An exposed helical protein surface poses a mixed chemical problem: a binder must cover nonpolar side chains while accommodating the charged and polar groups between them. The site considered here, on ribosome-recycling factor from Buchnera aphidicola subsp. Baizongia pistaciae, sets methionines, leucines and phenylalanines among lysines, arginines and amides. All structures and binding effects below are model predictions, and experiments might show otherwise.

The target sequence is: MERIKNFTSSKMDHCVHMFVNQLNTLRSSRASPSILDTILIDYLGQKIQLKKLSNIIVENVNTLRITLFDPKIKNNVEKAIISSKLDLIPIFINNYFQIKIPVLTEERRLQLIKLAKKMAENSRICIRNIRRLSNEKIKLFLKDKIISSDKERRLQHEVQDITNSYMEKINVILSKKEKDLLK

The starting minibinder, of 63 residues, is: MDSFLEKYDFFMSLRNAAVEAILYLFDNGFTEEAEKLEDEIFERSEEARRKIFEELKKEIDEI

The predicted pose of the binder on its target:
């Protein structure tokens, strides 16, 4: 009997985990210093990460500021950013680089939200199928007289509580992603 | 190992790749084609979904 509850919870948890992974493939337009983590600078004959040679901060939602510890490497840094294939154009202002991350169009945001909603609905279908199979097995145990009618009722209630918990997790996760995409 | 988890994870990875294609089509003005692919992936993949849940049925039958 505990095996049915563990089966239900484990499989539903995995469906939600895969939903989260799928949502993470939808790109955000927010600037983050981590975008530049892969950039290497040729410094003193060694390849060194840009983040170790500079202070990278988020100036605003779509803009990064890079302040170099050593101004002598300005041209190397500029060339490395341009050649990185991240489609970023650094602009040097005073003593720092400014990189603007392209803002998502309104149309693109709406499409990403639509896709996120479809991903959520497909995960809810998975949750419902797991509930259906669990309830079918509980009814089979009653039919085979392995459990009482009272125990069947309690187990079905527990399966429904587990289902409701994971459905709410999906709703919270989707709402959070929708807010992130609107920013 | 033909477990539910393996088949579900593979199905989800294929869907992720298709989402990238949908966005590419949309970005290049192929809106109708993007919508058709979106429907195919999310609305009309009943056969694949059914087969994946047959594996889950096998697992619960062993309980």
């Amino acid at each position: 009997m505990e095996r049915i509850k563990n089966f239900t919870s484990s499989k539903m948890d995995h469906c939600v985990h895969m939903f989260v992974n799928q949502l993470n493939t939808l790109r955000s337009s927010r600037a983050s210093p981590s975008i530049l983590d892969t950039i290497l600078i040729d410094y003193l004959g060694q390849k060194i990460q840009l983040k170790k040679l500079s202070n990278i901060i988020v100036e605003n939602v779509n803009t990064l500021r890079i302040t170099l510890f050593d101004p002598k490497i300005k041209n190397n840094v500029e060339k490395a950013i341009i050649s990185s294939k991240l489609d970023l154009i650094p602009i040097f202002i005073n003593n720092y680089f400014q990189i603007k991350i392209p803002v998502l169009t309104e149309e693109r945001r709406l499409q990403l939200i639509k896709l996120a909603k479809k991903m959520a609905e497909n995960s809810r279908i998975c949750i419902r199928n797991i509930r259906r199979l669990s309830n079918e097995k509980i009814k089979l145990f009653l039919k085979d007289k392995i459990i009482s009618s009272d125990k069947e009722r309690r187990l079905q209630h527990e399966v429904q509580d587990i289902t409701n918990s994971y459905m709410e997790k999906i709703n919270v996760i989707l709402s959070k992603k929708e807010k992130d995409l609107l920013k | 190992m033909d477990s539910f988890l393996e088949k579900y994870d593979f199905f989800m990875s294929l869907r992720n790749a298709a989402v990238e294609a949908i966005l590419y089509l949309f970005d290049n003005g192929f809106t109708e084609e993007a919508e058709k692919l979106e429907d195919e992936i999310f609305e009309r993949s009943e056969e694949a979904r059914r087969k994946i849940f047959e594996e889950l049925k096998k697992e619960i039958d062993e309980i």

The binder lays two helices against the target. Each round applies one or more swaps to the baseline, the best design so far.

In round 1, D9M with F26D is predicted to bind far worse than the starting baseline. On the binder's first helix, Asp9 hydrogen-bonds to target His14 and Phe26 rests against target Gln111. After the swaps the binder shifts, Met9 lies by target Gln22, Asn122 and Ser123, and Asp26 has no stable partner. Either loss could unsettle the pose, and neither swap is kept.

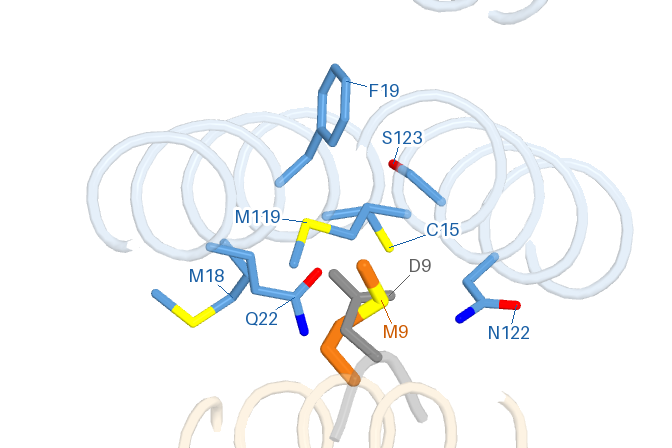
D9M near target Met18, Gln22 and Asn122, with the old binder overlaid on the new pose, the old side chain gray, the new one orange and target residues blue. In every panel, a dashed line is a polar contact in that particular model; a bond that most other predictions lack is treated as absent in the text.

In round 2, the L5E and E38M variant is predicted to gain affinity. On the first helix, Glu5 keeps the leucine's contact with target His14 and adds a salt bridge to Lys11. On the second, Met38 gives up salt bridges to target Lys114 and Lys118 but still lies against them and Leu115, plausibly suiting the lysines' hydrocarbon stems. Binder Asp39 now pairs with target Lys118. Both swaps enter the baseline.

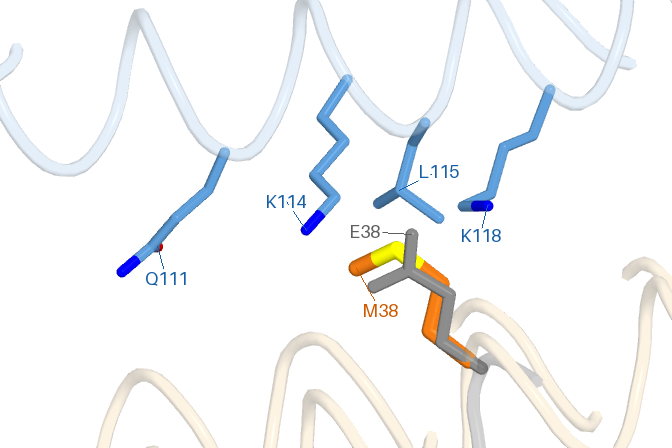
E38M beside target Lys114, Leu115 and Lys118.

In round 3, the Y8V, F26S and F53I variant is expected to bind far less tightly than the baseline. It removes rings that cover target Cys15, Met18, Gln111, Cys126 and Asn129, and no reliable binding arrangement emerges. Lost nonpolar surface is a likely cause, though no single swap can be blamed.

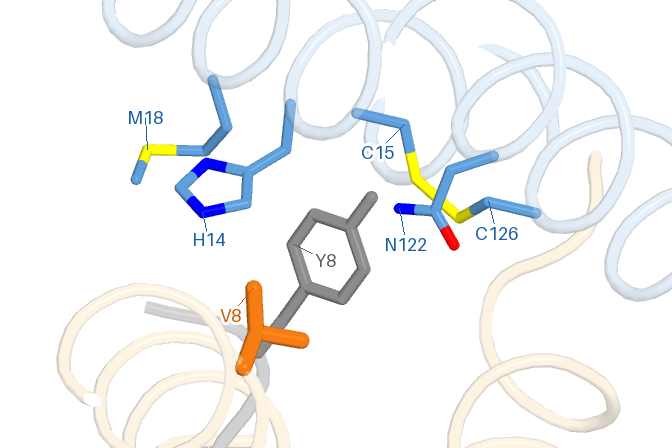
Y8V overlaid on the earlier pose, near target Cys15, Met18 and Cys126.

In round 4, R49F with L56D leaves the binder, as modelled, holding the target far less tightly. Phe49 touches target Asn122 and Ile125 but lacks the arginine's hydrogen bond. Binder Leu56 nestles among target Phe7, Lys11, Ile130 and Leu133, whereas Asp56 makes no lasting contact, presumably because a carboxylate is costly to bury there. The baseline stands.

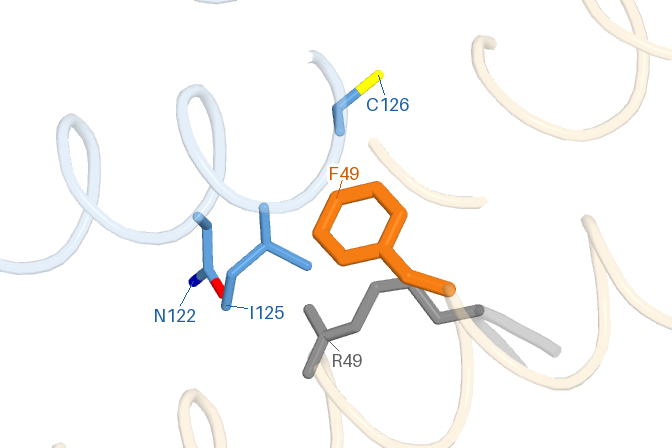
R49F beside target Asn122, Ile125 and Cys126.

For K57E, in round 5, predicted affinity is similar to the baseline's. Either side chain leans on target Leu133, suggesting that charge matters little at this second-helix position. The swap is not retained.

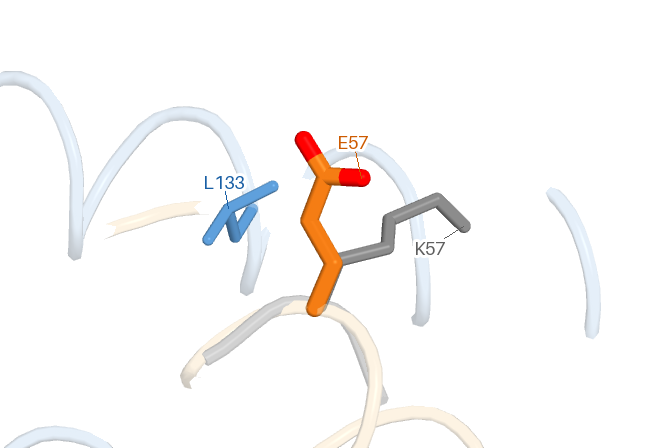
K57E beside target Leu133.

Relative to the baseline, round 6's M38D with I63M is predicted to bind far worse. Binder Met38 normally covers target Leu115 and its flanking lysines, and terminal Ile63 meets target Arg3 and Phe7. The variant cannot be placed with confidence. Aspartate may be too short and polar for position 38, but the two effects cannot be separated.

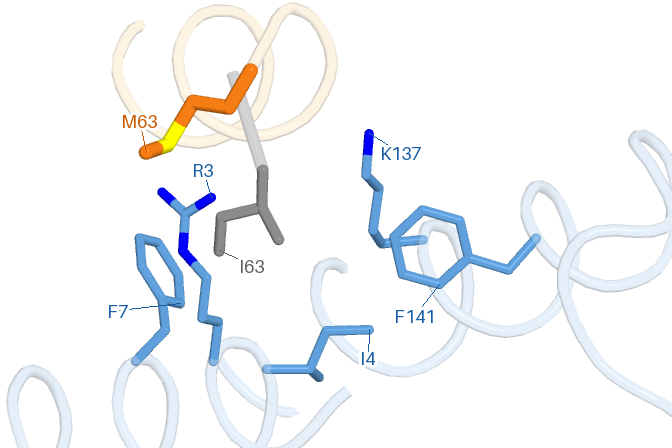
I63M overlaid on the earlier pose, near target Arg3, Ile4 and Phe7.

In round 7, the T31N, R49Q and F53M variant is expected to gain affinity. Like the arginine, Gln49 hydrogen-bonds to target Asn122, but it also engages that residue's backbone and touches Cys126, so a shorter, neutral side chain may fit better. Met53 preserves the phenylalanine's contacts with target Cys126 and Asn129, while Asn31, like the threonine, only grazes target Glu107. All three second-helix swaps are carried forward and share the credit.

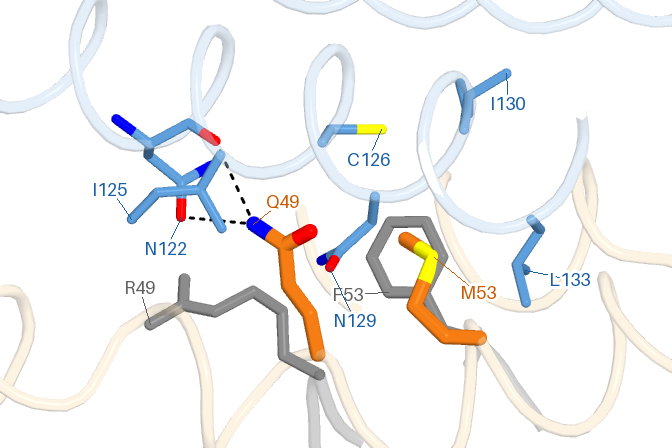
F53M and R49Q near target Asn122, Cys126 and Asn129.

In round 8, the E35K and Q49M variant is predicted to bind less tightly than the new baseline. Lys35 forfeits the glutamate's salt bridge to target Lys114. Met49 fits against target Asn122, Ile125 and Cys126 without the amide's hydrogen bonds. Either polar loss could account for the decline.

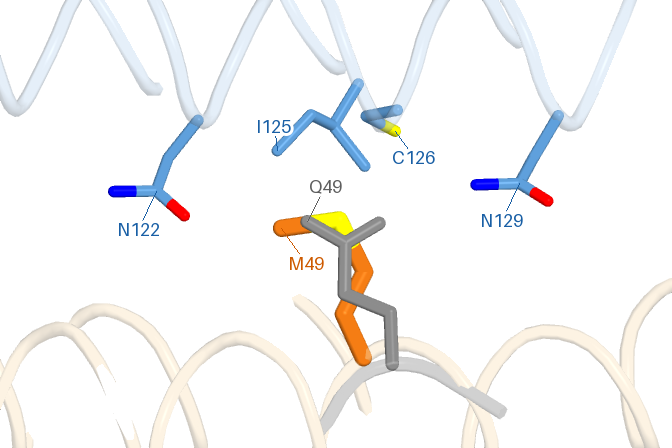
Q49M beside target Asn122, Ile125 and Cys126.

In round 9, E5V with L56N leaves modelled binding far weaker. Val5 still touches target His14 but cannot pair with Lys11, and Asn56 loses the leucine's hold on the patch around target Phe7 and Leu133. Together with round 4, this suggests that even uncharged polarity is unwelcome at position 56. Both swaps are dropped.

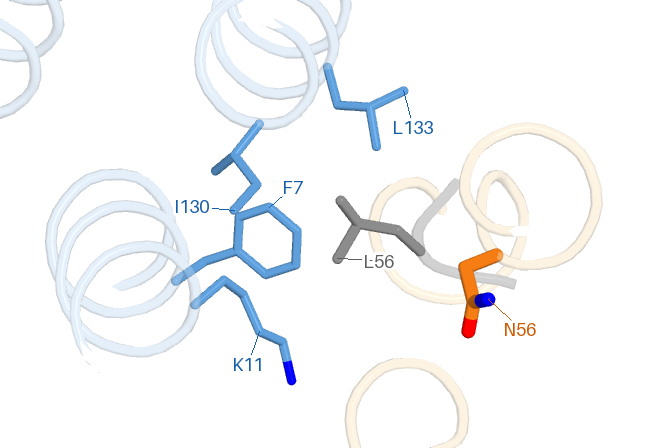
L56N near target Phe7, Lys11, Ile130 and Leu133.

Round 10 repeats K57E on the current baseline, and computed affinity is again similar. Glu57 keeps the contact with target Leu133 and sits near the like charge of target Glu136, at no evident net cost. The binder retains Lys57.

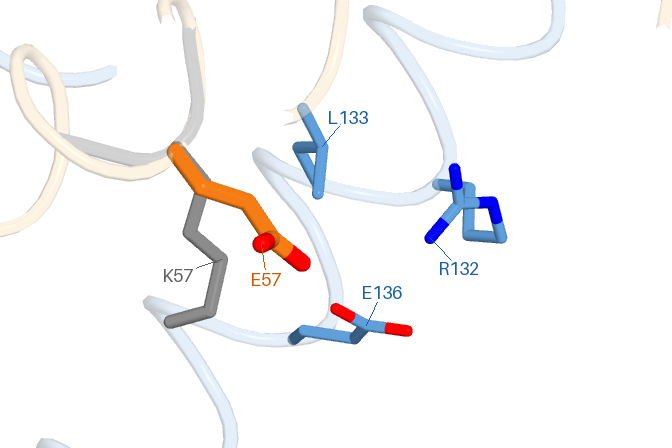
K57E near target Arg132, Leu133 and Glu136.

Relative to the baseline, round 11's combination of E5L, D9E and M53L is expected to bind far worse. Leu5 loses the salt bridge to target Lys11, the longer Glu9 touches target His14 without hydrogen-bonding, and Leu53 keeps target Asn129 but releases Cys126. These losses may add up, although two of the swaps look conservative.

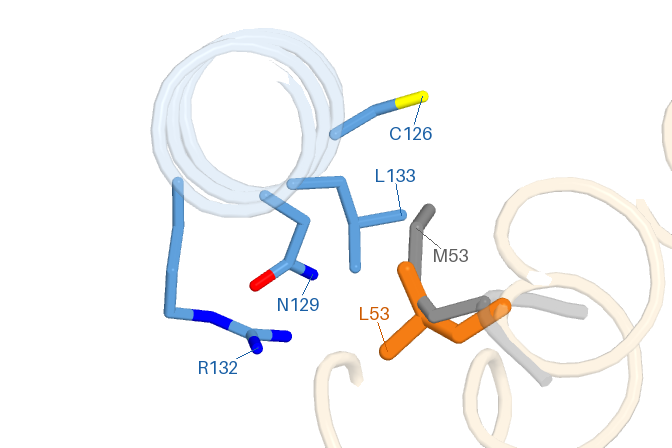
M53L near target Cys126, Asn129 and Leu133.

In round 12, the Y8K and F26Y variant is predicted to lose much of the baseline's affinity. Tyr26 meets target Gln111 as the phenylalanine does, but Lys8 finds no steady partner where the tyrosine spans target Cys15, Met18 and Cys126. The missing ring is the likelier cause, though it is not tested alone.

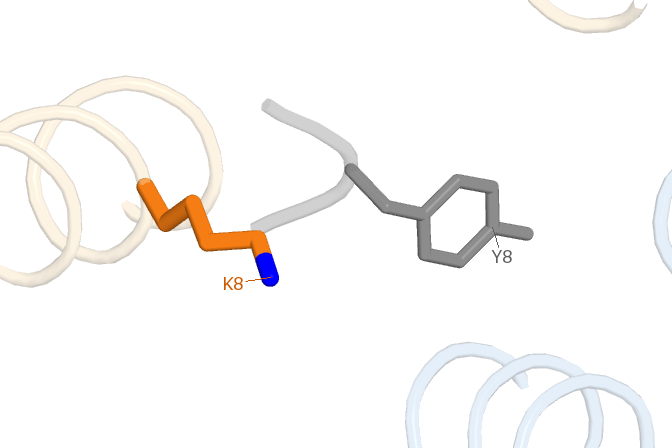
Y8K with the old binder overlaid on the new pose and no target residue near enough to draw.

In round 13, the F11Y, F42Y and I63Y variant is expected to bind about as well as the baseline. Tyr11 adds a hydrogen bond to its existing contact with target Asn122. Tyr42 reaches target Leu115 and Asn122 besides Lys118 and Met119, and Tyr63 stays on target Arg3 and Phe7. The added contacts may merely repay the cost of taking hydroxyls out of water, and none of the swaps is kept.

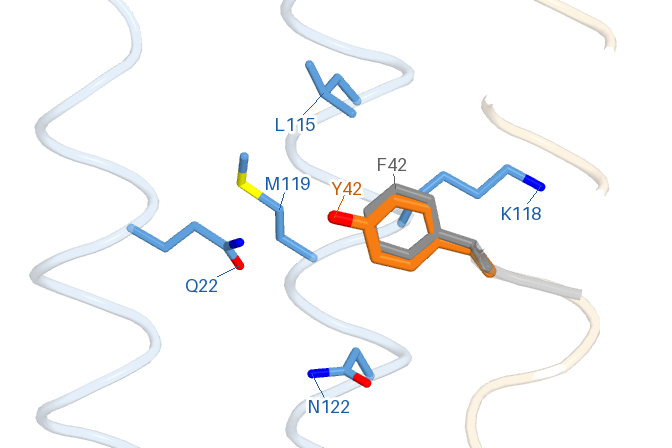
F42Y among target Leu115, Lys118, Met119 and Asn122.

In round 14, V19F, L23P and I60T are predicted to leave the binder attached far less tightly than the baseline. Binder Val19 and Leu23 ordinarily cover the area around target Leu115, and Ile60 touches target Phe7, but the variant yields no dependable pose. Proline may disrupt the first helix, phenylalanine may crowd the interface, and threonine offers less nonpolar surface.

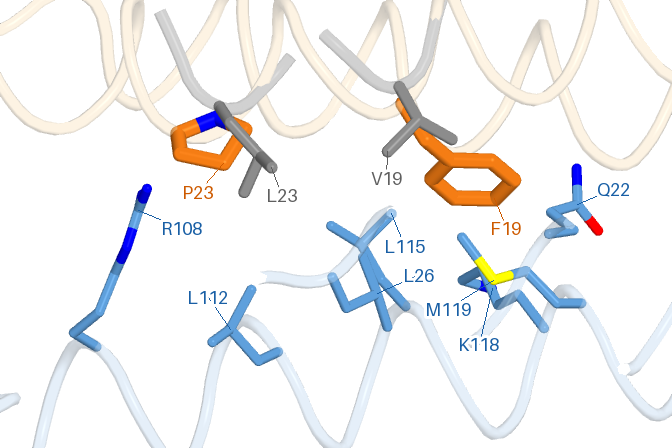
L23P and V19F overlaid on the earlier pose, near target Leu112, Leu115 and Met119.

For M38F, in round 15, predicted affinity is lower than the baseline's. The ring touches the same target residues, Lys114, Leu115 and Lys118, but binder Asp39 loses its salt bridge to Lys118. Flexible methionine, which is retained, may accommodate that neighbouring pair more easily.

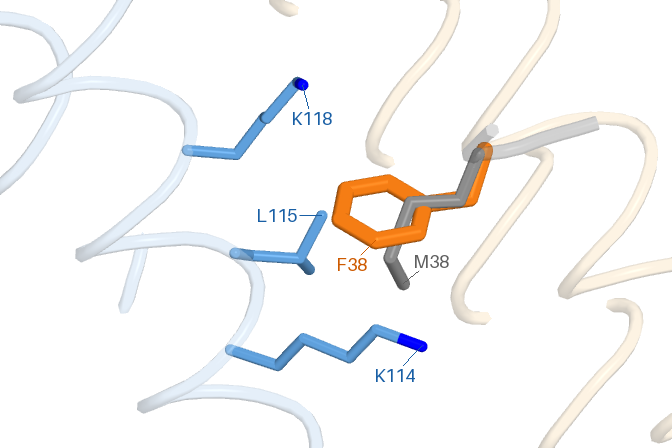
M38F beside target Lys114, Leu115 and Lys118.

Relative to the baseline, round 16's R15L is predicted to bind better. Both side chains only brush target Gln22 and Asn122, so direct contacts do not explain the gain. The effect of this first-helix swap may be indirect: binder Gln49 adds a hydrogen bond to the backbone of target Cys126, and binder Met53 trades Cys126 for Leu133. The swap is adopted.

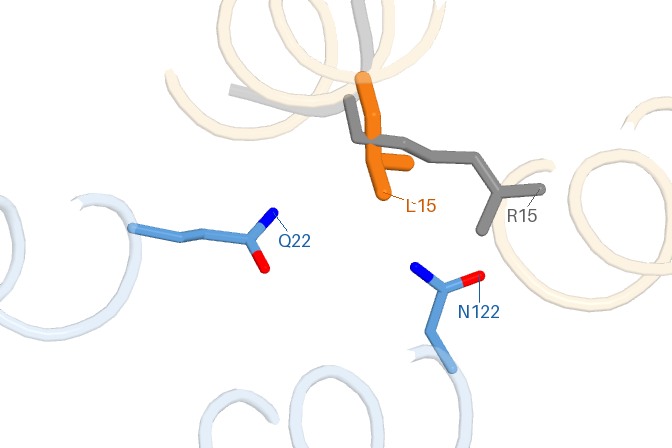
R15L near target Gln22 and Asn122.

The best design overall carries L5E, R15L, T31N, E38M, R49Q and F53M. Its interface is modelled with confidence, and it is predicted to bind far better than the start.

Its sequence is: MDSFEEKYDFFMSLLNAAVEAILYLFDNGFNEEAEKLMDEIFERSEEAQRKIMEELKKEIDEI

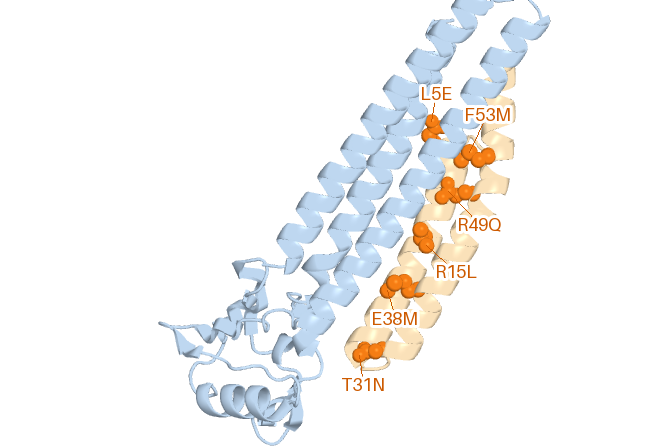
The final complex, with the target pale blue, the binder pale orange and side chains that differ from the start as orange spheres.

The predictions favor a nonpolar strip along both binder helices. Its best-supported members are aromatic Tyr8 over target Cys15, Met18 and Cys126, aliphatic Leu56 by target Phe7 and Leu133, and flexible Met38 against target Leu115. Binder Val19, Leu23, Phe42, Met53 and Ile60 extend the strip, and leucine is preferred to arginine at position 15. Around it, the predictions favor polar groups of matching charge and reach: binder Glu5, Glu35 and Asp39 for target Lys11, Lys114 and Lys118 respectively, Asp9 for target His14, and Gln49 for target Asn122 and the nearby backbone.

Binder position 57 tolerates either charge, and positions 11, 42 and 63 together accept tyrosine. The predictions argue against removing the ring at position 8, polar residues at 56, aspartate or phenylalanine at 38, nonpolar residues at 49 and proline within the first helix. Most of these preferences are inferred from combined swaps, since only positions 15, 38 and 57 are varied alone.